# Mutating a nanobody against the UPF0250 protein EYN54_08210

The target was the UPF0250 protein EYN54_08210 from Methylococcales: MTEHTSLLDFPCSFALKVVGHSSPTLKDTVLTIIQNHVAEIDKSTVKSRPSKNGKYTALTVTIVATSQVQLDAIYHDLTDCDAIVMAL

The starting nanobody, numbered sequentially like the target: QVQLQESGGGLVQPGGSLRLSCAASGSISSFHQVGWYRQDPGKGRELVALIASYGFTKYAGSVKGRFTISRDNAKNTVYLEMSSLKPEDTAVYYCNAQQLDEDDDVASFWGQGTQVTVSS

Computed backbone of the complex, before any changes:
Amino acid sequence: MTEHTSLLDFPCSFALKVVGHSSPTLKDTVLTIIQNHVAEIDKSTVKSRPSKNGKYTALTVTIVATSQVQLDAIYHDLTDCDAIVMAL
Amino acid sequence: QVQLQESGGGLVQPGGSLRLSCAASGSISSFHQVGWYRQDPGKGRELVALIASYGFTKYAGSVKGRFTISRDNAKNTVYLEMSSLKPEDTAVYYCNAQQLDEDDDVASFWGQGTQVTVSS
């Protein structure tokens, strides 16, 4: 359900799902990008799942989102990364 | 089963405006990520504008301020409003929609393309 219009009440816990090309460096790449925009990531809560066909890996990274500007900056940087296919 | 139908291309004078539409059909009503790309003959496709989760948008530097991407989820349609068109905007414009299935595999769909020609 998508939702393309939602009103978030900040600050909030926000689960970013990032899908990228499977590689041993994808997780570190994604976390480095997100870490530039958030105070802390509890890395023990990061979830990783390879896709059924093995070409992709989905990461779920939970953050405390503090503003729409912050979220937009994270999405901008994730979508600029060639290793990343989509951010949800 | 998903089909994308682009429309709205055509011939326009420099400084003119066009609105491109990308209508999806089939069994789903939304996509996780939709982008407009353009391609000159013999070159790769260049991202022009992207719309993704909760309305995040991103634009190529060459079109910022002139193009606006938007999505109408009820109509399962994505638009590209193009204004202040320049000859260098001449290209075939393609809609790409991406969907993540329940197994985290990516399904990617392309439309057939619509020609935009900006001629002096």

No experiment stands behind these structures and binding outcomes; all are computed predictions.

## Round 1: Asp104 to Phe

The model said that Asp104 to Phe, in CDR3, weakened the interface. The aspartate had formed salt bridges with target Lys17 and Arg49, whereas the ring merely rested against target Arg49 and Ser51. This basic patch probably needed a negative partner, so the starting design remained the running best.

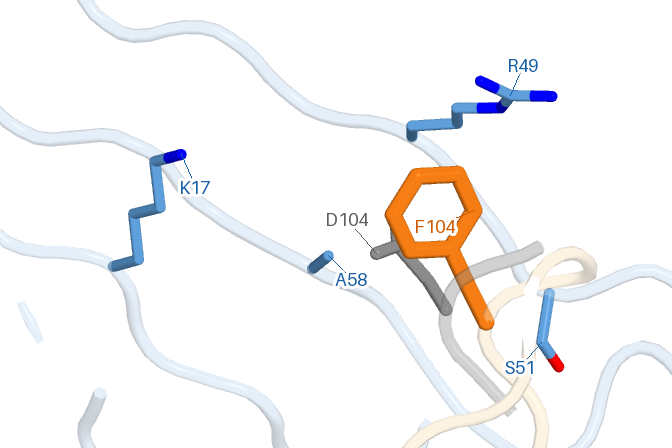
Asp104 to Phe near target Lys17 and Arg49, with the old side chain gray, the new one orange and target residues blue. Dashes in these pictures mark polar contacts in a single prediction; some don't hold up in repeat predictions, and the text doesn't count them.

## Round 2: Phe56 to Trp

Relative to the running best, Phe56 to Trp in CDR2 gave an equivalent predicted binder. Tryptophan still lay against Asp72, Tyr75 and His76 on a target helix but lost Thr79. The larger ring apparently added nothing and was not kept.

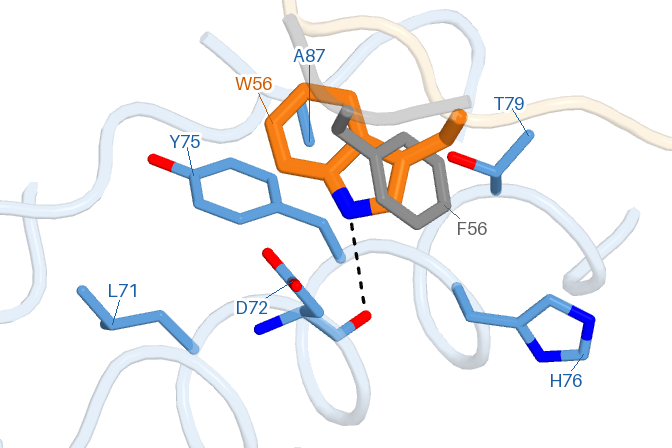
Phe56 to Trp beside target Asp72, Tyr75, His76 and Thr79.

## Round 3: Lys58 to Ser and Asp105 to Phe

Lys58 to Ser and Asp105 to Phe were modeled together and appeared to impair binding severely. In CDR2, Lys58 had formed a salt bridge with target Asp80; in CDR3, Asp105 had hydrogen-bonded to target Ser51 and Asn53. The mutant could not be placed reliably, and neither mutation could be blamed alone.

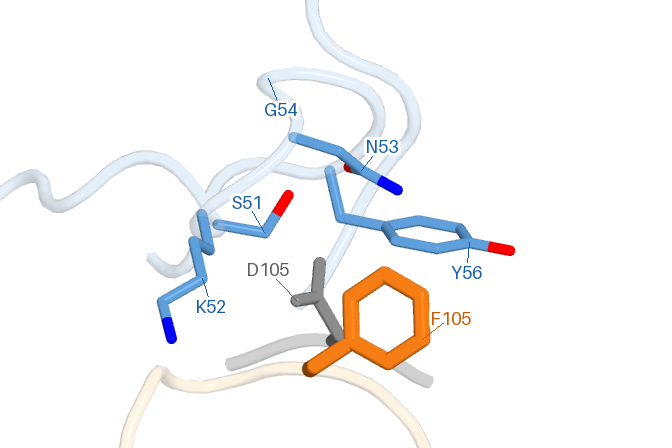
Asp105 to Phe near target Ser51, Lys52 and Asn53.

## Round 4: Phe31 to Ser and Asp103 to Gly

Engineered into the running best, Phe31 to Ser and Asp103 to Gly preserved predicted binding. Phe31 in CDR1 had made no lasting contact, and serine only grazed target Leu88. Gly103 retained the backbone hydrogen bond to target Lys52, which needs no side chain. The pair was not adopted.

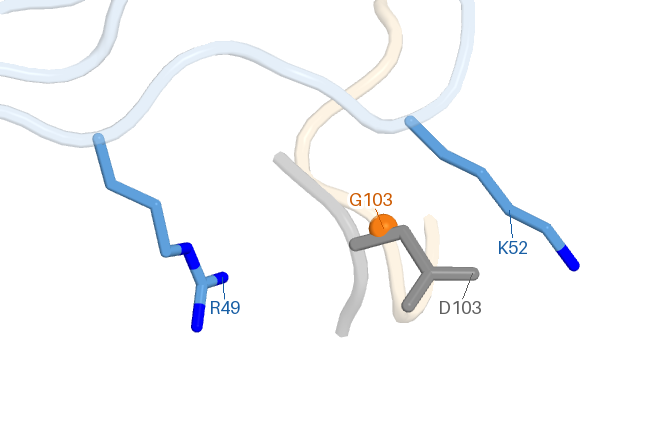
Asp103 to Gly near target Arg49 and Lys52.

## Round 5: Leu100 to Phe

When Leu100 to Phe was introduced in CDR3, the computed verdict was impairment. Leucine had sat on the target's strands at Lys17 and Val19. Phenylalanine exchanged Lys17 for target Ala58 and Met86, while binder Asp104 lost its salt bridges, suggesting that the ring disturbed the neighboring charge pairing.

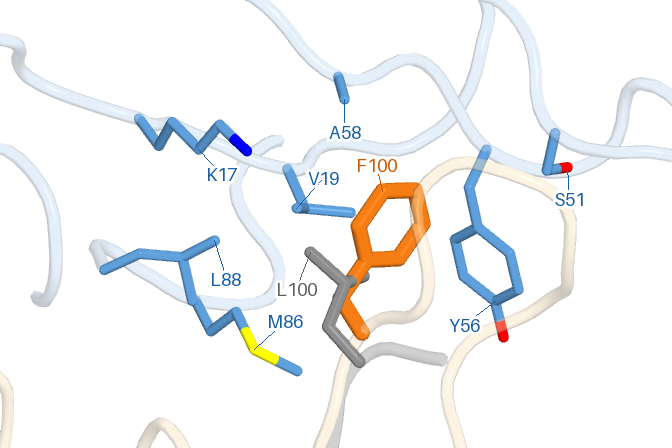
Leu100 to Phe among target Lys17, Val19, Ala58 and Met86.

## Round 6: Asp103 to Leu

With Asp103 to Leu, predicted binding worsened. Leucine kept the same contacts with target Lys52. Binder Glu102 lost its backbone hydrogen bond to target Arg49, but that had also happened harmlessly in round 4, so the contacts did not explain the decline.

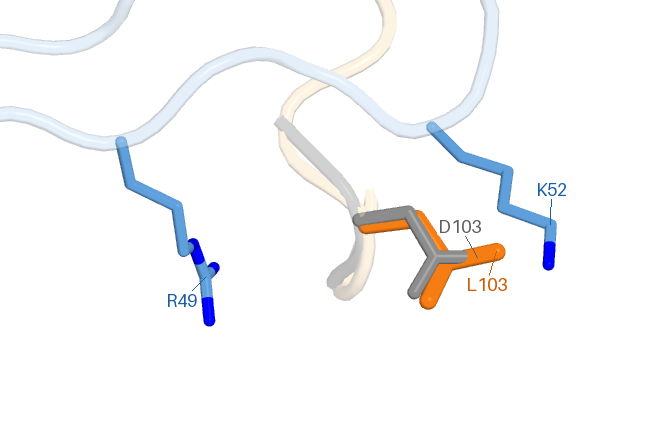
Asp103 to Leu near target Arg49 and Lys52.

## Round 7: Phe31 to Asn

The model said that Phe31 to Asn left the strength of the interface intact. Like serine before it, asparagine only brushed target Leu88, and contacts elsewhere were both gained and lost. Position 31 seemed peripheral, and phenylalanine stayed.

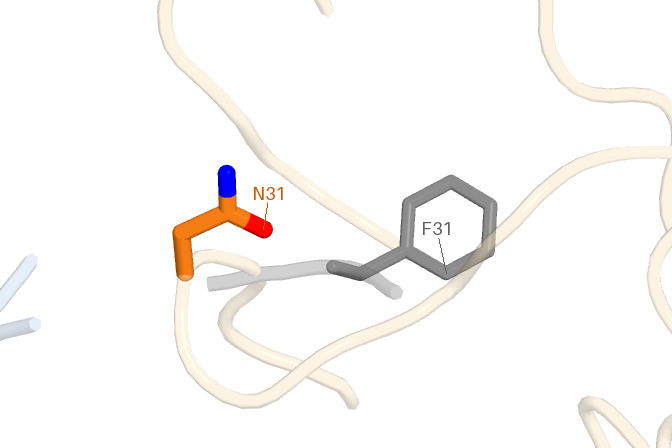
Phe31 to Asn, with the old binder laid onto the new pose and no target residue close enough to draw.

## Round 8: Asp105 to Gln

Compared with the running best, Asp105 to Gln made an equally good predicted binder. The amide maintained the hydrogen bonds to target Ser51 and Asn53 and added one to the backbone of target Lys52. Hydrogen bonding therefore seemed to matter more here than charge. Aspartate was retained.

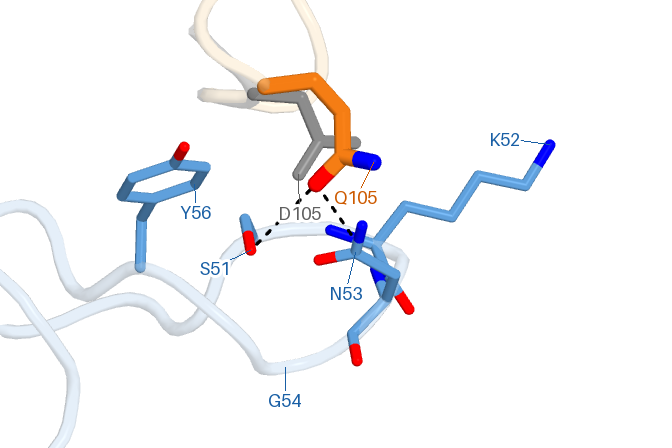
Asp105 to Gln beside target Ser51, Lys52 and Asn53.

## Round 9: Gly55 to Leu

Modeling Gly55 to Leu in CDR2 appeared to leave binding unaffected. Glycine had only skimmed target His4, and leucine found no steady partner. A hydrophobic side chain offers little without a surface to cover, and this one was dropped.

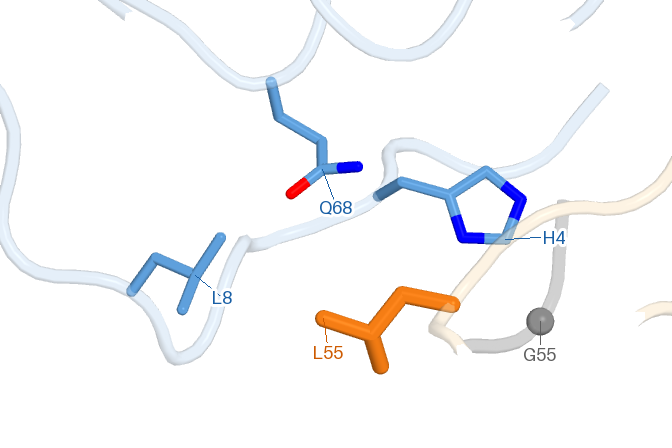
Gly55 to Leu near target His4, Leu8 and Gln68.

## Round 10: Lys58 to Arg and Asp104 to Tyr

Built into the running best, Lys58 to Arg and Asp104 to Tyr loosened predicted binding. Arginine preserved the salt bridge to target Asp80. Tyrosine hydrogen-bonded to target Arg49 but gave up the aspartate's salt bridges. Round 1 made position 104 the likelier cause, although this pair could not establish that.

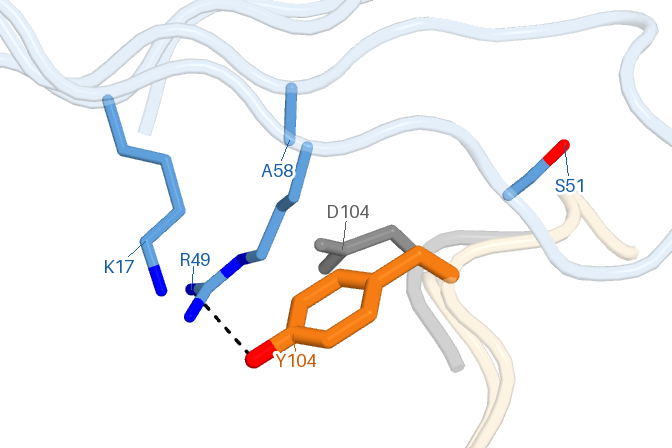
Asp104 to Tyr near target Lys17, Arg49 and Ser51.

## Round 11: Val106 to Trp

For Val106 to Trp in CDR3, the predicted verdict was weaker binding. Valine had nestled against target Tyr56, Val85 and Met86. Tryptophan lost Met86, and binder Leu100 traded target Lys17 for that methionine. The site probably suited a compact side chain better.

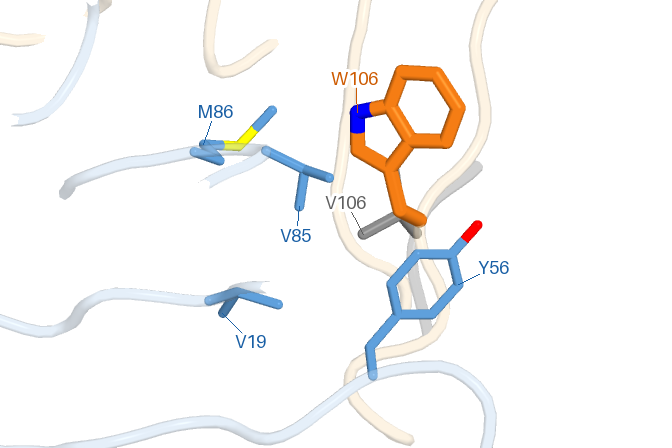
Val106 to Trp among target Tyr56, Val85 and Met86.

## Round 12: Phe56 to Met

With Phe56 to Met, predicted binding improved, giving a new running best. Methionine touched the same target residues as phenylalanine: Asp72, Tyr75, His76 and Thr79. Binder Lys58 meanwhile switched its salt bridge from target Asp80 to Asp82. A flexible chain may have fitted the helix better than either ring, but the contacts alone did not show why.

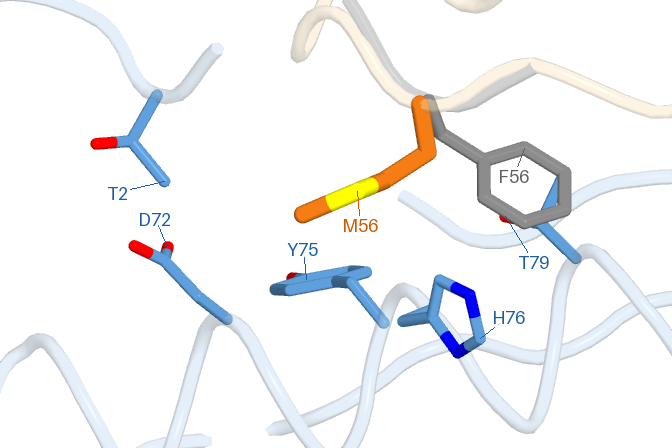
Phe56 to Met beside target Asp72, Tyr75, His76 and Thr79, with the old binder laid onto the new pose.

## Round 13: Leu100 to Tyr

According to the model, Leu100 to Tyr weakened the interface. Tyrosine kept target Lys17 and Val19 and exchanged Met86 for Ala58 and Leu88, but binder Asp104 lost its salt bridge to Lys17. As with phenylalanine, an aromatic ring here seemed to interfere with that pairing.

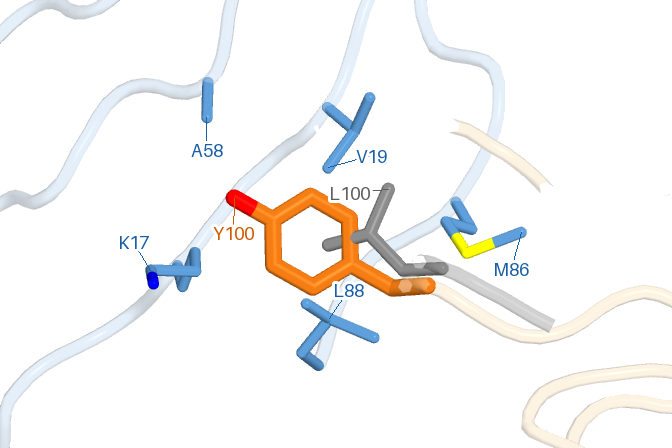
Leu100 to Tyr among target Lys17, Val19, Ala58 and Leu88.

## Round 14: Ala52 to Asn and Tyr54 to Trp

Relative to the running best, Ala52 to Asn and Tyr54 to Trp made a better predicted binder, and both CDR2 mutations were carried forward. Alanine had lacked a steady contact, whereas asparagine hydrogen-bonded to target Thr79, previously the tyrosine's partner. Tryptophan stayed on target Tyr75, left Ala87, reached Phe14 and Leu71, and hydrogen-bonded to Asp72. Wider hydrophobic coverage and the new bonds plausibly helped, but the credit could not be divided.

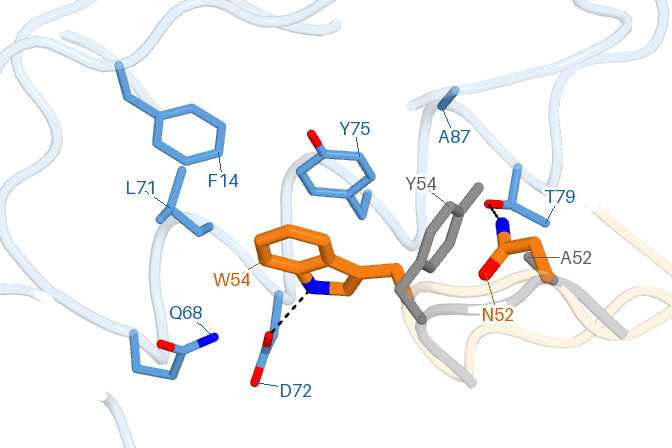
Ala52 to Asn and Tyr54 to Trp near target Phe14, Leu71, Asp72, Tyr75 and Thr79.

## Round 15: Asp105 to Tyr

Asp105 to Tyr, when modeled, appeared to impair binding. The ring leaned on target Asn53 and Tyr56 but forfeited the hydrogen bonds to Ser51 and Asn53. Glutamine had kept those bonds without penalty, so their loss was the likely cause.

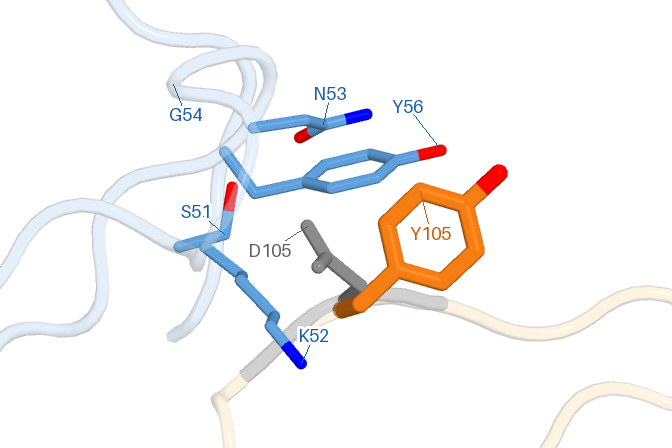
Asp105 to Tyr near target Ser51, Asn53 and Tyr56.

## Round 16: Asn52 to Lys and Asp103 to Tyr

Engineered into the running best, Asn52 to Lys and Asp103 to Tyr greatly loosened predicted binding. The new lysine lost the hydrogen bond to target Thr79, and binder Trp54 came away from target Phe14 and Leu71. Tyr103 kept the contacts with target Lys52. The disruption centered on CDR2, but leucine at 103 had also hurt, so both mutations remained suspect.

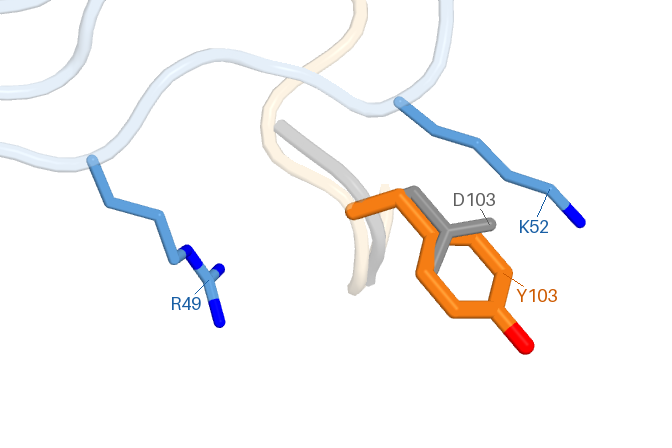
Asp103 to Tyr near target Arg49 and Lys52.

## Round 17: Lys58 to Arg

When Lys58 to Arg was introduced alone, the computed verdict was improvement, and it joined the running best. Lysine had touched target Asp80 and paired with Asp82. In a shifted pose, arginine lay along target Tyr75, His76 and Thr79, hydrogen-bonded to Thr79 and formed a salt bridge with Asp80. Its broad guanidinium group probably engaged the helix more fully, outweighing losses such as binder Asn52's bond to Thr79. This also cast further suspicion on Tyr104 in round 10, albeit in a different background.

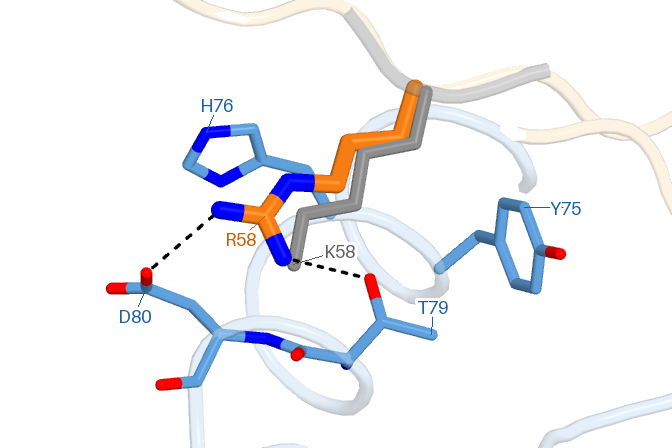
Lys58 to Arg along target Tyr75, His76, Thr79 and Asp80, with the old binder laid onto the new pose.

## Round 18: Ser53 to Trp

With Ser53 to Trp in CDR2, predicted binding worsened sharply. Serine had only grazed target Leu88, and tryptophan pressed against it. However, the pose moved, separating binder Gln33 from target Tyr75 and binder Leu50 from Tyr75 and Thr79. The bulky ring probably displaced the binder, and serine stayed.

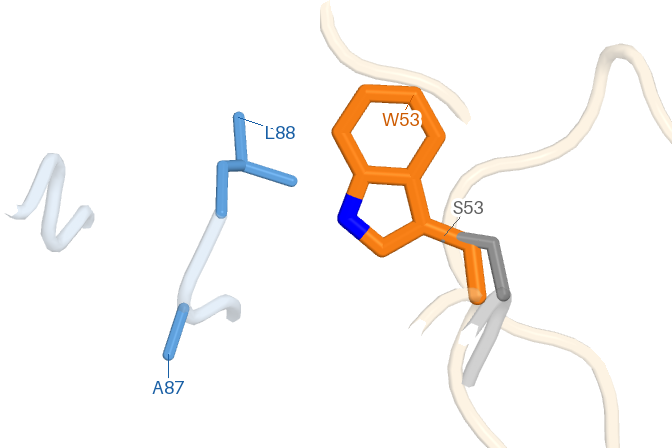
Ser53 to Trp near target Ala87 and Leu88.

## What this target wants from a binder

The best design came from round 17 and carried Ala52 to Asn, Tyr54 to Trp, Phe56 to Met and Lys58 to Arg. It was predicted to bind far better than the start, with a confidently modeled interface.

Its sequence was: QVQLQESGGGLVQPGGSLRLSCAASGSISSFHQVGWYRQDPGKGRELVALINSWGMTRYAGSVKGRFTISRDNAKNTVYLEMSSLKPEDTAVYYCNAQQLDEDDDVASFWGQGTQVTVSS

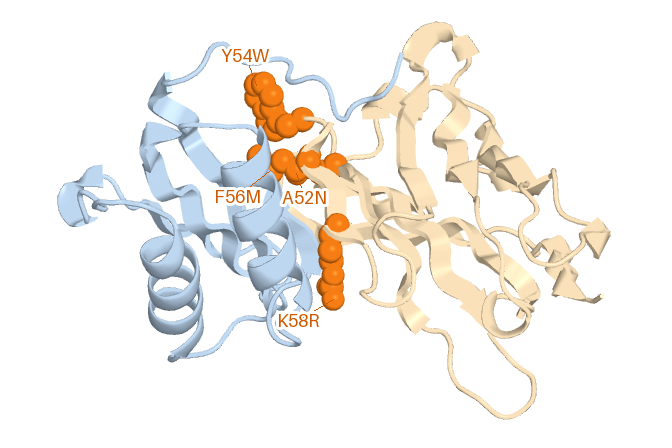
The final complex, with the target pale blue, the binder pale orange and the mutated side chains as orange spheres.

In CDR2, the predictions favored Arg58 against target Thr79 and Asp80, and flexible, hydrophobic Met56 against target Phe14, Leu71 and Tyr75. They also favored the pairing of polar Asn52, finally bonded to the backbone of target Ala87, with large Trp54, which covered target Leu8, Phe14 and Leu88.

In CDR3, they favored the original chemistry: a negative charge at 104 for target Lys17 and Arg49, a hydrogen-bonding aspartate or glutamine at 105 for target Ser51 and Asn53, and aliphatic Leu100 and Val106 on the target's strands.

They disfavored aromatic rings at binder positions 100 and 104 to 106, tryptophan at 53, and large hydrophobic residues at 103. The mutations tried at 31 and 55 made little predicted difference.